# Redesigning an antibody Fv against a MarR-type protein

The target is an HTH marR-type domain-containing protein from Actinomycetes.

Target sequence: MWRMDGVRLLRLGKRLTELGRDVVADPSSGTLTPGEIAVIADVFKHPGSSVQDIRARTGFVQSHVSTSVQRLRERGLLRATPDPADGRRTLLELTDRARRAVRERATRPAEQAVSAALPDPAQARRVVELLDELAEHLLP

Starting Fv, with heavy and light chains each numbered sequentially: VH: EVQLVQSGAEVKKPGESLRISCKGSGYRFILYFISWVRQMPGKGLEWMGRIYPFDSLINYSPSFQGHVTLSADKSISTAYLQWSSLKASDTAIYYCARQDQDEGFALDSWGQGTLVTVSS VL: DIQMTQSPSSLSASVGDRVTITCRASQSIGDDLNWYQQKPGKAPKLLIYAATKLQSGVPSRFSGRLSGTDFTLTISSLQPEDFATYYCQQVYGYLSTFGQGTKVEIK

A model of the two together, with the target as the first chain:
């Protein structure tokens, strides 16, 4: 039986990161930029945000946020509405397409990727169970 | 109820300008795209483009970019499709349709259509 | 650009028949596909949105299905009022395209 040491822990961590990237990868869609992903994630948590609100929370400069918002609107992932309190101010929210995509990605099961990476694919469920146990201890 | 009422049929000569209208009622006009769809005699449906009346965000089909102009007057809940110089090949029925942003981006309400006849 | 290949271009069927119409997308579009019915001299009418969801007021004999880039509209038991032309529409981005249409005629 192998004993866990620091080098093996680092190697395991790297391997887990690779598997996670495979699970969340979106190979079939046009690529969203990091700024666009950040805007989607921010507006998912804070519906009805202005560009200024998004900039303040994400840390991107205003021109970058505005460009990302425009591209996301063109793709049908954000919509603009007038602020009820100030009709000149634009508020942003995710479209149903975007909300569904966020939920699907967030709930995508890891078992298929784990199964593909194992010498014995039948062990995938057991390995995912062990990862769930580790996550209970190591994640906040 | 949601309604889109289009302006009446037009008979024009090549080279003339034209603007046809689509007036929406029964919903908050500025919060939905208005798409325009062409149907040439005996042919299928062709998506021409759309406009978001709140801030005039416009997308054109590449086939129609530069050939037509979309606009809207949100104060009277009206969208417009305009040609600066009509061609005989512009003879068609033109529909406006409201495009939902949440339920499949569907064209869920359609105008009755405007027949445009361009002949010399 | 995303091409939508709709087949057949026309078909003849009898009342009570099961009818299937297919659209194929040139790339993955998820469920971003809608189906419309158009009768002669009338505006199109939305039948199915998001590939599979039935629009309010549309009879349950209409159904939509997707597999990869293949989309089907099925009429389980054709009725006299279903003789019309049917169109699919992709809505995967800001540029939309319609299929060529399928005319369903009485045999």
């Amino acid at each position: 039986m192998w004993r866990m040491d620091g080098v093996r822990l680092l190697r395991l961590g790297k391997r887990l990161t690779e598997l996670g990237r495979d699970v969340v990868a979106d190979p079939s869609s046009g690529t969203l930029t990091p700024g666009e992903i950040a805007v989607i994630a921010d507006v998912f948590k804070h519906p009805g945000s202005s560009v200024q609100d998004i900039r303040a929370r994400t840390g991107f400069v205003q021109s970058h946020v505005s460009t990302s918002v425009q591209r996301l609107r063109e793709r049908g992932l954000l919509r603009a509405t007038p602020d009820p309190a100030d009709g000149r101010r634009t508020l942003l929210e995710l479209t149903d397409r975007a909300r569904r995509a966020v939920r699907e990605r967030a709930t995508r099961p890891a078992e298929q990727a784990v199964s593909a990476a194992l010498p014995d694919p039948a062990q995938a469920r057991r390995v995912v169970e062990l990862l769930d146990e580790l996550a209970e201890h190591l994640l906040p | 109820e949601v309604q889109l009422v289009q302006s009446g049929a037009e008979v024009k000569k090549p080279g003339e300008s034209l603007r046809i209208s689509c007036k929406g009622s029964g919903y908050r006009f500025i919060l939905y795209f208005i798409s325009w769809v062409r149907q040439m005699p005996g042919k299928g449906l062709e998506w021409m483009g759309r406009i978001y009346p709140f801030d005039s965000l416009i997308n054109y089909s590449p086939s129609f970019q530069g050939h037509v102009t979309l606009s809207a007057d949100k104060s009277i809940s009206t969208a417009y499709l305009q040609w600066s110089s009509l061609k005989a090949s512009d003879t068609a029925i033109y529909y406006c349709a409201r495009q939902d942003q949440d339920e499949g981006f569907a064209l869920d309400s359609w105008g009755q259509g405007t027949l445009v006849t361009v002949s010399s | 650009d995303i091409q939508m290949t709709q087949s057949p271009s026309s078909l003849s069927a009898s009342v009570g028949d099961r009818v299937t119409i297919t659209c194929r997308a040139s790339q993955s579009i998820g469920d971003d596909l809608n189906w419309y019915q158009q009768k002669p001299g009338k505006a199109p009418k939305l039948l199915i949105y998001a590939a599979t969801k039935l629009q309010s007021g549309v009879p349950s004999r209409f159904s939509g299905r997707l597999s990869g880039t293949d989309f089907t509209l099925t009429i389980s038991s054709l009725q006299p009022e279903d003789f019309a032309t049917y169109y699919c529409q992709q809505v995967y981005g800001y540029l939309s395209t319609f299929g060529q249409g399928t005319k369903v005629e009485i045999k």

All structures and binding effects described here are computed predictions, not experimental observations.

Round 1. We begin with heavy D102E + F105L. Heavy Asp102 forms salt bridges with target Arg79 and Arg99 and hydrogen-bonds to the Asp96 backbone, while heavy Phe105 lies against target Gly76, Thr95 and Arg97. The pair is predicted to impair binding and is dropped. The variant cannot be placed reliably on the target, so its contacts are unknown and either swap could be responsible.

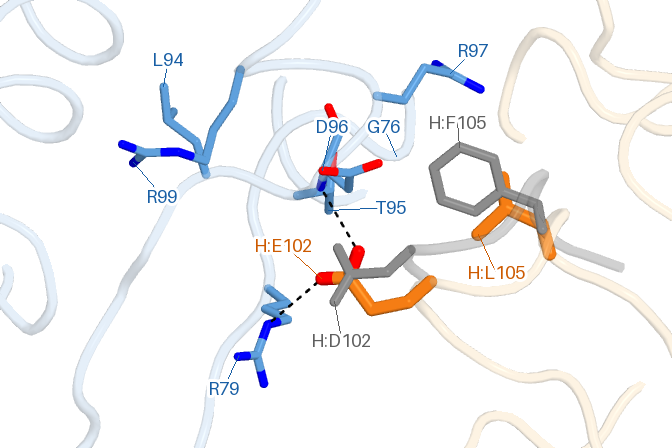
Heavy D102E + F105L near target Gly76, Arg79, Arg97 and Arg99, with old side chains gray, new ones orange and target residues blue. In every panel, a dashed line is a polar contact in that particular model; some don't hold up in repeat predictions, and the text doesn't count them.

Round 2. Heavy L31I + Y52V changes residues facing a target strand. Heavy Leu31 rests on target Thr81, and heavy Tyr52 both contacts target Ala80 and hydrogen-bonds to its backbone. Predicted affinity falls. No dependable binding geometry emerges, but valine lacks tyrosine's reach and hydroxyl, which may account for part of the loss.

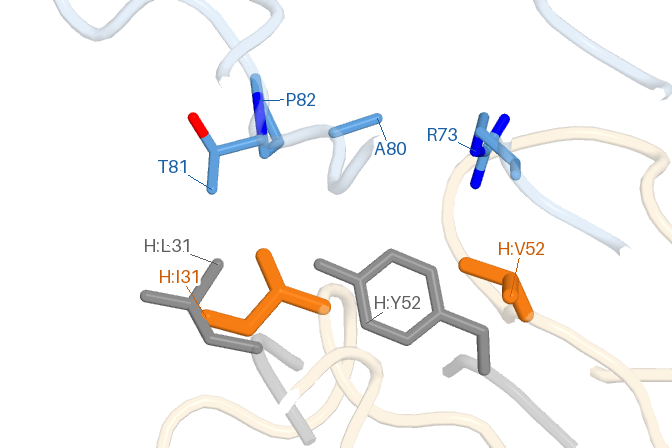
Heavy L31I + Y52V beside target Arg73, Ala80, Thr81 and Pro82.

Round 3. Next is heavy R28V + D55Q + Q101H. Heavy Arg28 grazes target Pro82, heavy Asp55 makes a salt bridge with target Arg73, and heavy Gln101 leans on target Arg79. The combination is predicted to impair binding. Its contacts are uncertain, though neutral glutamine could not preserve the charge pairing with Arg73.

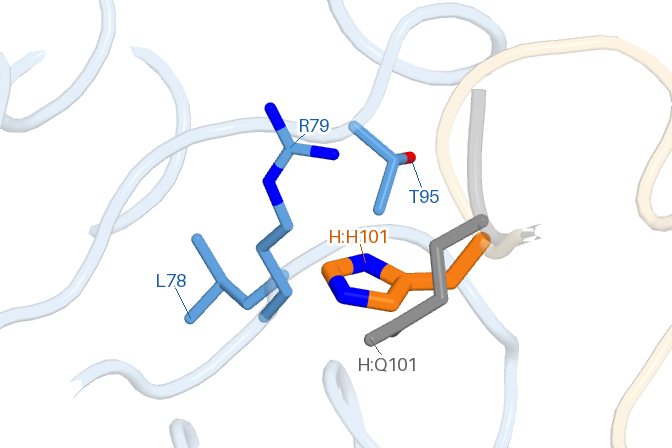
Heavy Q101H, overlaid on the parent pose, with target Leu78, Arg79 and Thr95.

Round 4. Heavy L57R + heavy D102E + light Y92G involves both chains. Heavy Leu57 lies along target Arg73, heavy Asp102 bridges target Arg79 and Arg99, and light Tyr92 brushes target Ser29, Gly30, Arg75 and Arg97. Predicted affinity falls below that of the parent sequence. Without a trustworthy complex, I cannot separate the added positive charge, the longer acid and the flexibility that glycine may introduce.

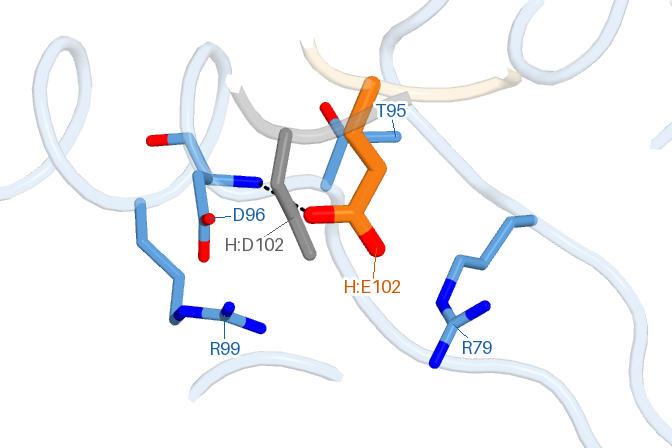
Heavy D102E among target Arg79, Thr95, Asp96 and Arg99.

Round 5. Heavy D55W + light D31W puts tryptophan in place of the acid paired with target Arg73 and of another that just reaches target Arg100. These swaps are predicted to impair binding. The Fv's placement is unclear, but trading carboxylates for bulky neutral rings plausibly suits this arginine-rich surface poorly.

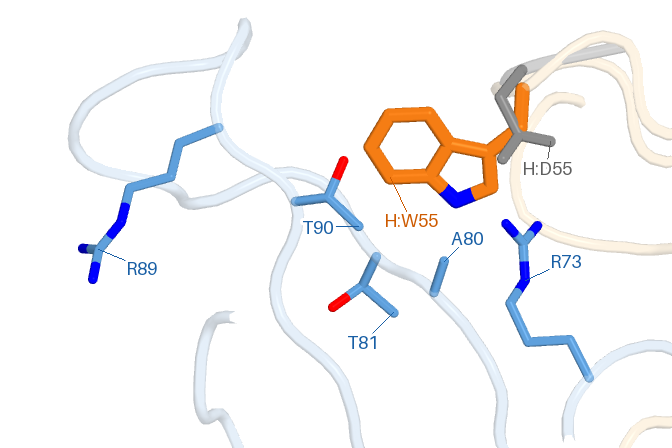
Heavy D55W, overlaid on the parent pose, near target Arg73, Ala80, Arg89 and Thr90.

Round 6. In heavy D102V + light D31E, the partner of target Arg79 and Arg99 becomes hydrophobic, and the acid skimming target Arg100 grows longer. Predicted affinity falls. The modelled arrangement is too doubtful to interpret, although valine's inability to form salt bridges is a likely contributor.

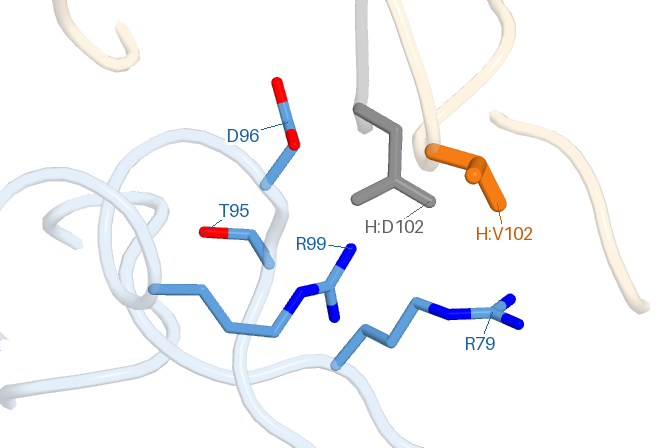
Heavy D102V with target Arg79, Thr95, Asp96 and Arg99.

Round 7. Heavy L57R + light Y92M replaces the leucine against target Arg73 and the tyrosine loosely touching the patch around target Arg75. The result is predicted to impair binding. There are no reliable new contacts to inspect. Repulsion between heavy Arg57 and target Arg73 would fit both this round and round 4, but neither isolates it.

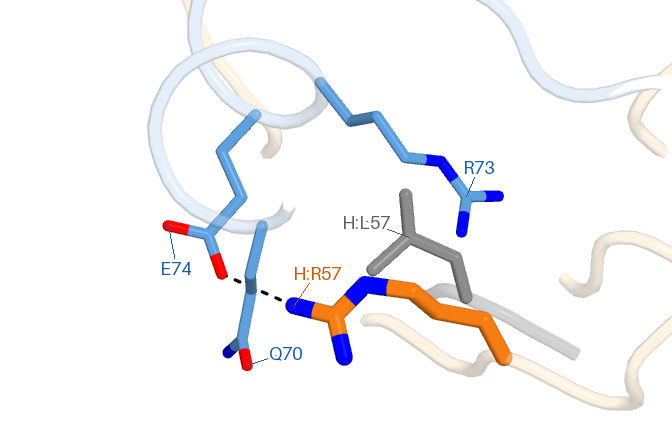
Heavy L57R next to target Gln70, Arg73 and Glu74.

Round 8. Heavy D102E now comes alone, changing the aspartate held by target Arg79, Arg99 and the Asp96 backbone. Predicted affinity falls, and the variant has no well-defined pose. Glutamate keeps the charge and adds only a methylene, so I infer that the carboxylate's exact position matters. This swap may also have contributed in rounds 1 and 4.

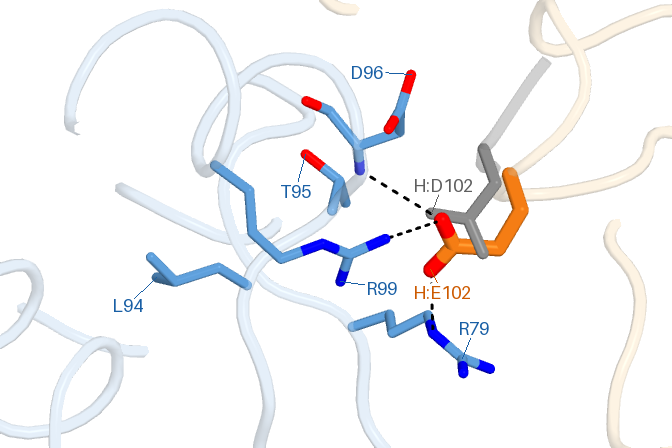
Heavy D102E surrounded by target Arg79, Leu94, Thr95, Asp96 and Arg99.

Round 9. Heavy D102Y offers the same target arginines an aromatic ring and a hydroxyl in place of the aspartate. It is predicted to impair binding, and where the ring would sit is unresolved. Together with glutamate and valine, it suggests that this site prefers a side chain that is both short and acidic.

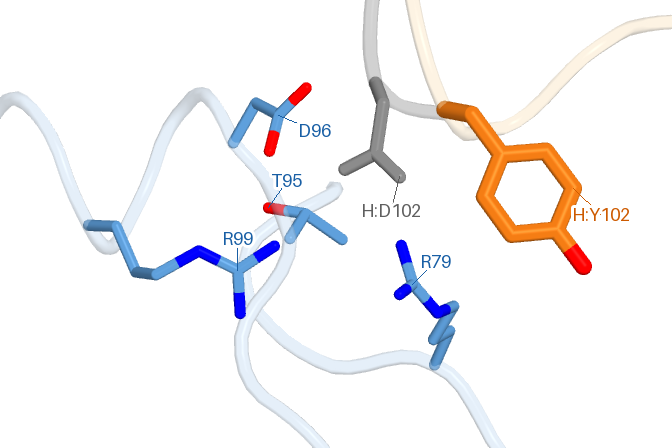
Heavy D102Y beside target Arg79, Thr95, Asp96 and Arg99.

Round 10. Heavy Y52H + light Y92M exchanges the tyrosine bonded to target Ala80 and the one at the edge of target Arg75. Predicted affinity is essentially unchanged, so the parent sequence stays. Heavy His52 only grazes target Arg73, and light Met92 brushes target Ser28, Ser29 and Arg75. Heavy Phe54 loses its packing with target Ala80 and Thr81, as does heavy Gln101 with target Arg79. Meanwhile, heavy Leu57 gains target Gln70 and Glu74, and heavy Asn59 also reaches that glutamate. New contact with the helix may offset what is lost along the strand.

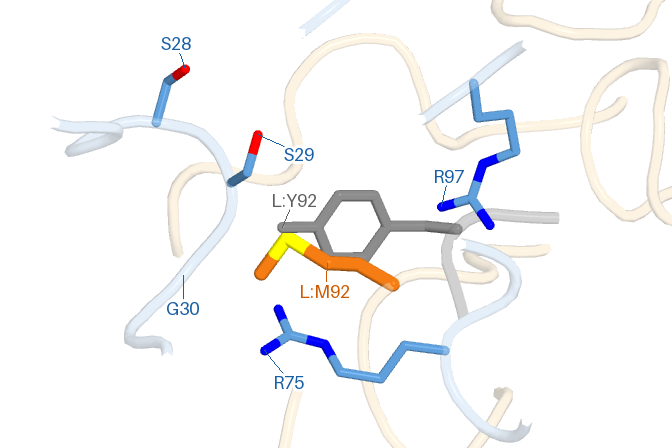
Light Y92M near target Ser28, Ser29, Gly30, Arg75 and Arg97.

Round 11. Heavy Y52W + light Y94D enlarges the ring on target Ala80 and replaces a tyrosine that rests on target Glu74 and shares a backbone hydrogen bond with it. Predicted affinity falls. With no credible pose, the reasons are conjecture: tryptophan may crowd the strand, and aspartate may be repelled by Glu74.

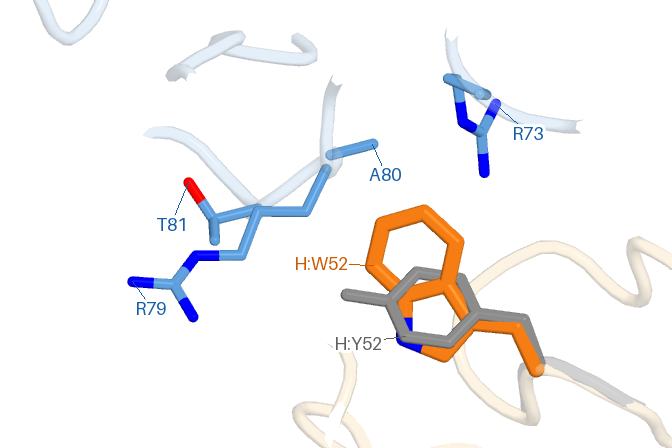
Heavy Y52W, overlaid on the parent pose, with target Arg73, Arg79, Ala80 and Thr81.

Round 12. Heavy F33Y adds a hydroxyl to a ring that has no consistent contact with the target. Predicted affinity rises, and the variant becomes the parent sequence. Heavy Tyr33 now just reaches target Arg73, while heavy Phe105 loses its packing with target Thr95. The gain belongs to this single swap. A hydroxyl may suit the polar surroundings, but such a faint contact does not fully explain it.

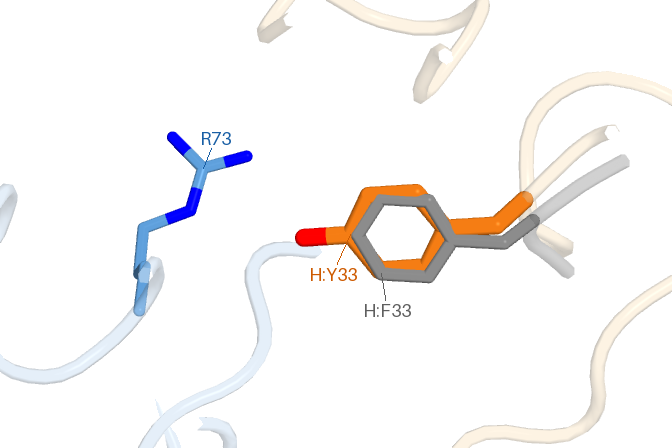
Heavy F33Y and target Arg73.

Round 13. Heavy F105L + light Y94I substitutes aliphatic side chains for the phenylalanine on target Gly76 and Arg97 and the tyrosine on target Glu74. Predicted affinity falls sharply, and the parent sequence is retained. The complex is too uncertain to show why. Removing both rings at once may cost more packing than this version of the interface can spare.

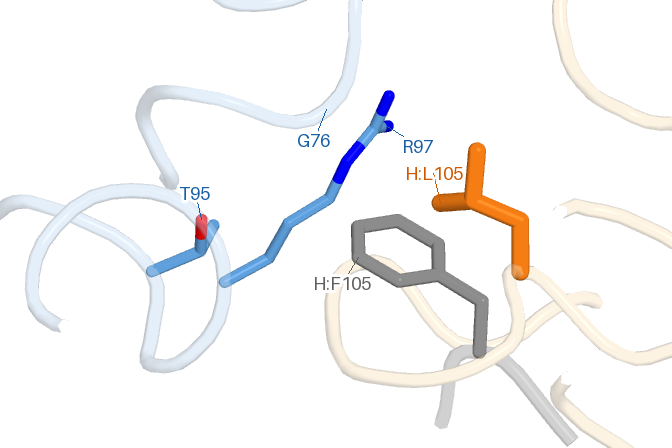
Heavy F105L by target Gly76, Thr95 and Arg97.

Round 14. Heavy D100N + F105L neutralizes an aspartate with no persistent target contact and again replaces the ring on target Gly76 and Arg97. This pair is predicted to improve binding, and both swaps carry forward. Heavy Leu105 keeps only target Gly76, heavy Asn100 still makes no steady contact, and heavy Arg50 gains a hydrogen bond to the target Glu74 backbone. Removing the charge might free Arg50 or reshape CDR-H3, but neither swap is tested alone. Given rounds 1 and 13, leucine's value is hard to judge apart from its companions.

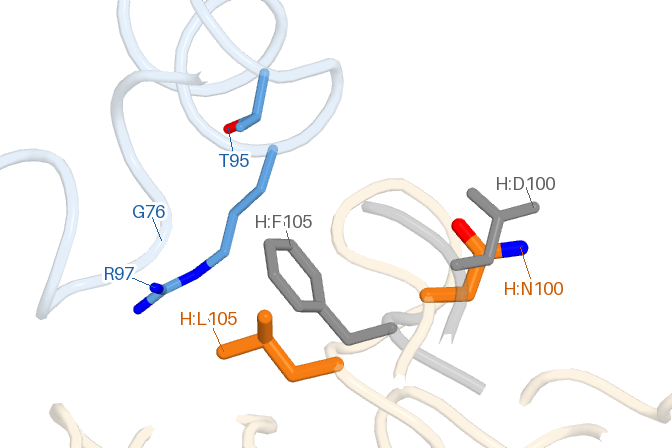
Heavy D100N + F105L with target Gly76, Thr95 and Arg97.

Round 15. Heavy I30V + light D32Y shortens an isoleucine resting on target Pro82 and replaces an aspartate salt-bridged to target Arg97. Predicted affinity rises, giving a new parent sequence. Heavy Val30 lets go of the target. Light Tyr32 lies against target Arg75 and Arg97 and hydrogen-bonds to the Arg75 backbone. Light Asp31 takes over the salt bridge to Arg97, and light Tyr92 now both contacts and hydrogen-bonds to Arg75. Aromatic rings fit well against arginine side chains, so the pair probably benefits from added packing while a neighbor preserves the charge pairing.

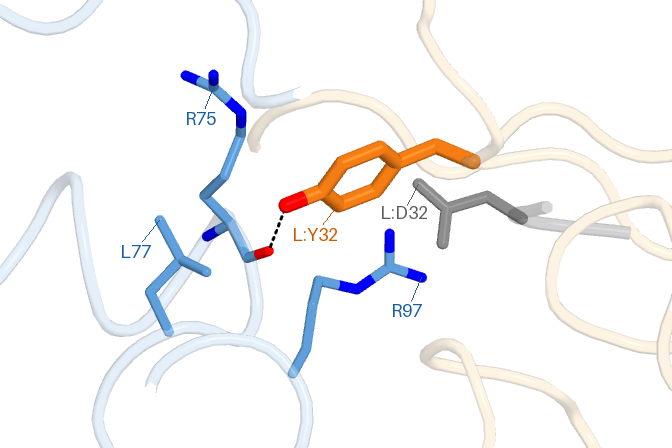
Light D32Y beside target Arg75, Leu77 and Arg97.

Round 16. Light Y32D + Y92L changes both tyrosines that contact and hydrogen-bond to target Arg75. The swaps are predicted to impair binding and are not kept. Light Asp32 regains its salt bridge to target Arg97, but light Leu92 has no lasting contact, and heavy Asn59 comes off target Glu74. The restored bridge apparently cannot make up for the lost packing and hydrogen bonds, though each tyrosine's share is unknown.

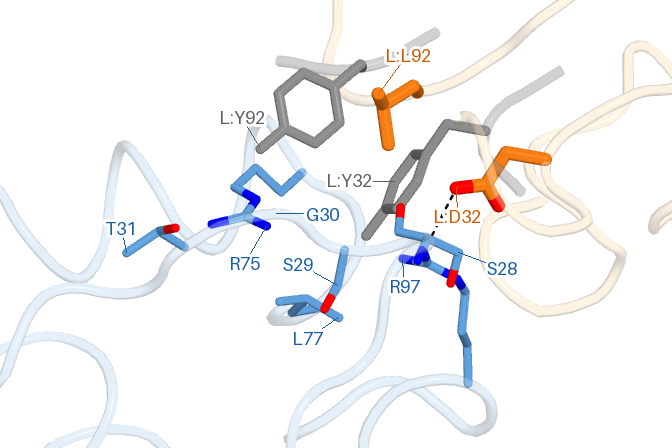
Light Y32D + Y92L near target Ser28, Ser29, Gly30, Arg75 and Arg97.

Round 17. Heavy R28N + heavy E103K + light Y94I alters an arginine grazing target Pro82, a glutamate without steady target contact, and the tyrosine on target Glu74. Predicted affinity rises, and all three swaps are kept. Light Ile94 still sits against Glu74, neither new heavy residue engages the target consistently, and light Tyr92 loses a hydrogen bond to target Arg75. These contacts do not explain the gain. They do suggest that light position 94 can manage without a ring in this background, despite round 13.

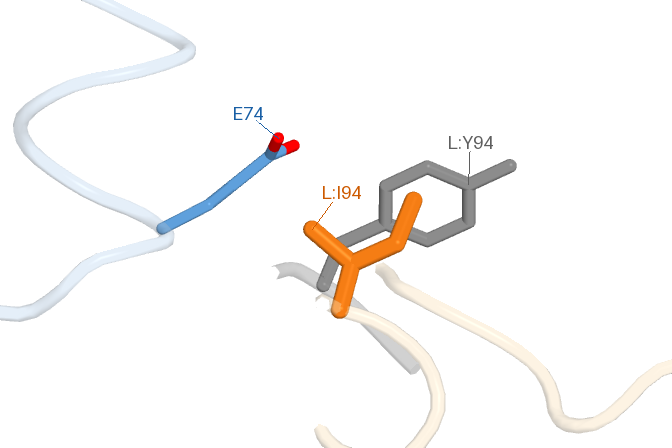
Light Y94I against target Glu74.

The best design is the product of round 17: VH: EVQLVQSGAEVKKPGESLRISCKGSGYNFVLYYISWVRQMPGKGLEWMGRIYPFDSLINYSPSFQGHVTLSADKSISTAYLQWSSLKASDTAIYYCARQNQDKGLALDSWGQGTLVTVSS VL: DIQMTQSPSSLSASVGDRVTITCRASQSIGDYLNWYQQKPGKAPKLLIYAATKLQSGVPSRFSGRLSGTDFTLTISSLQPEDFATYYCQQVYGILSTFGQGTKVEIK

It carries heavy R28N + I30V + F33Y + D100N + E103K + F105L and light D32Y + Y94I. Its predicted binding is far better than that of the starting Fv, and its interface is modelled with moderate confidence.

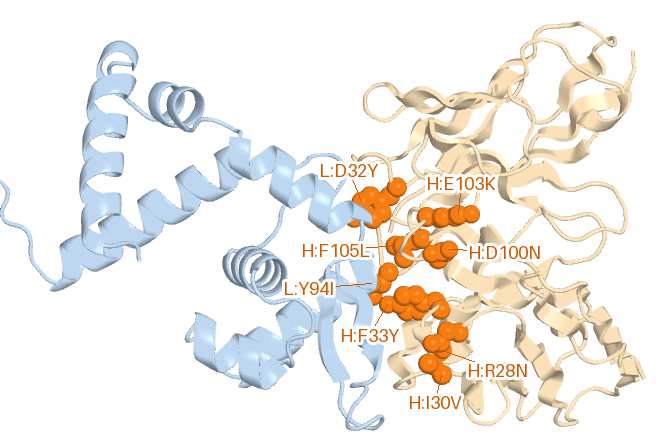
The final complex, with the target pale blue, the binder pale orange and side chains that differ from the start as orange spheres.

Against this arginine-rich target, the predictions favor well-placed short acids combined with tyrosines. The clearest preference is for aspartate at heavy 102, paired with target Arg79, even though it ends up near the like-charged target Asp96. Heavy Asp55 pairs with target Arg73, and light Asp31 with target Arg97. Light Tyr32 and Tyr92 gather around target Arg75, while heavy Tyr33 hydrogen-bonds to the target Arg73 backbone in the final model.

Along the target strand at Ala80 and Thr81, the favored design keeps hydrophobic and aromatic packing from heavy Leu31, Tyr52 and Phe54. Aliphatic side chains serve at heavy 57, light 94 and heavy 105, against target Arg73, Glu74 and Gly76 respectively, and heavy Arg50 and Asn59 supply hydrogen bonds to Glu74.

The predictions argue against lengthening or neutralizing heavy Asp102. More tentatively, since the evidence comes from combined swaps, they disfavor removing the acid at heavy 55, putting valine or tryptophan at heavy 52, setting like charges opposite target Arg73 or Glu74, and stripping both tyrosines from around target Arg75.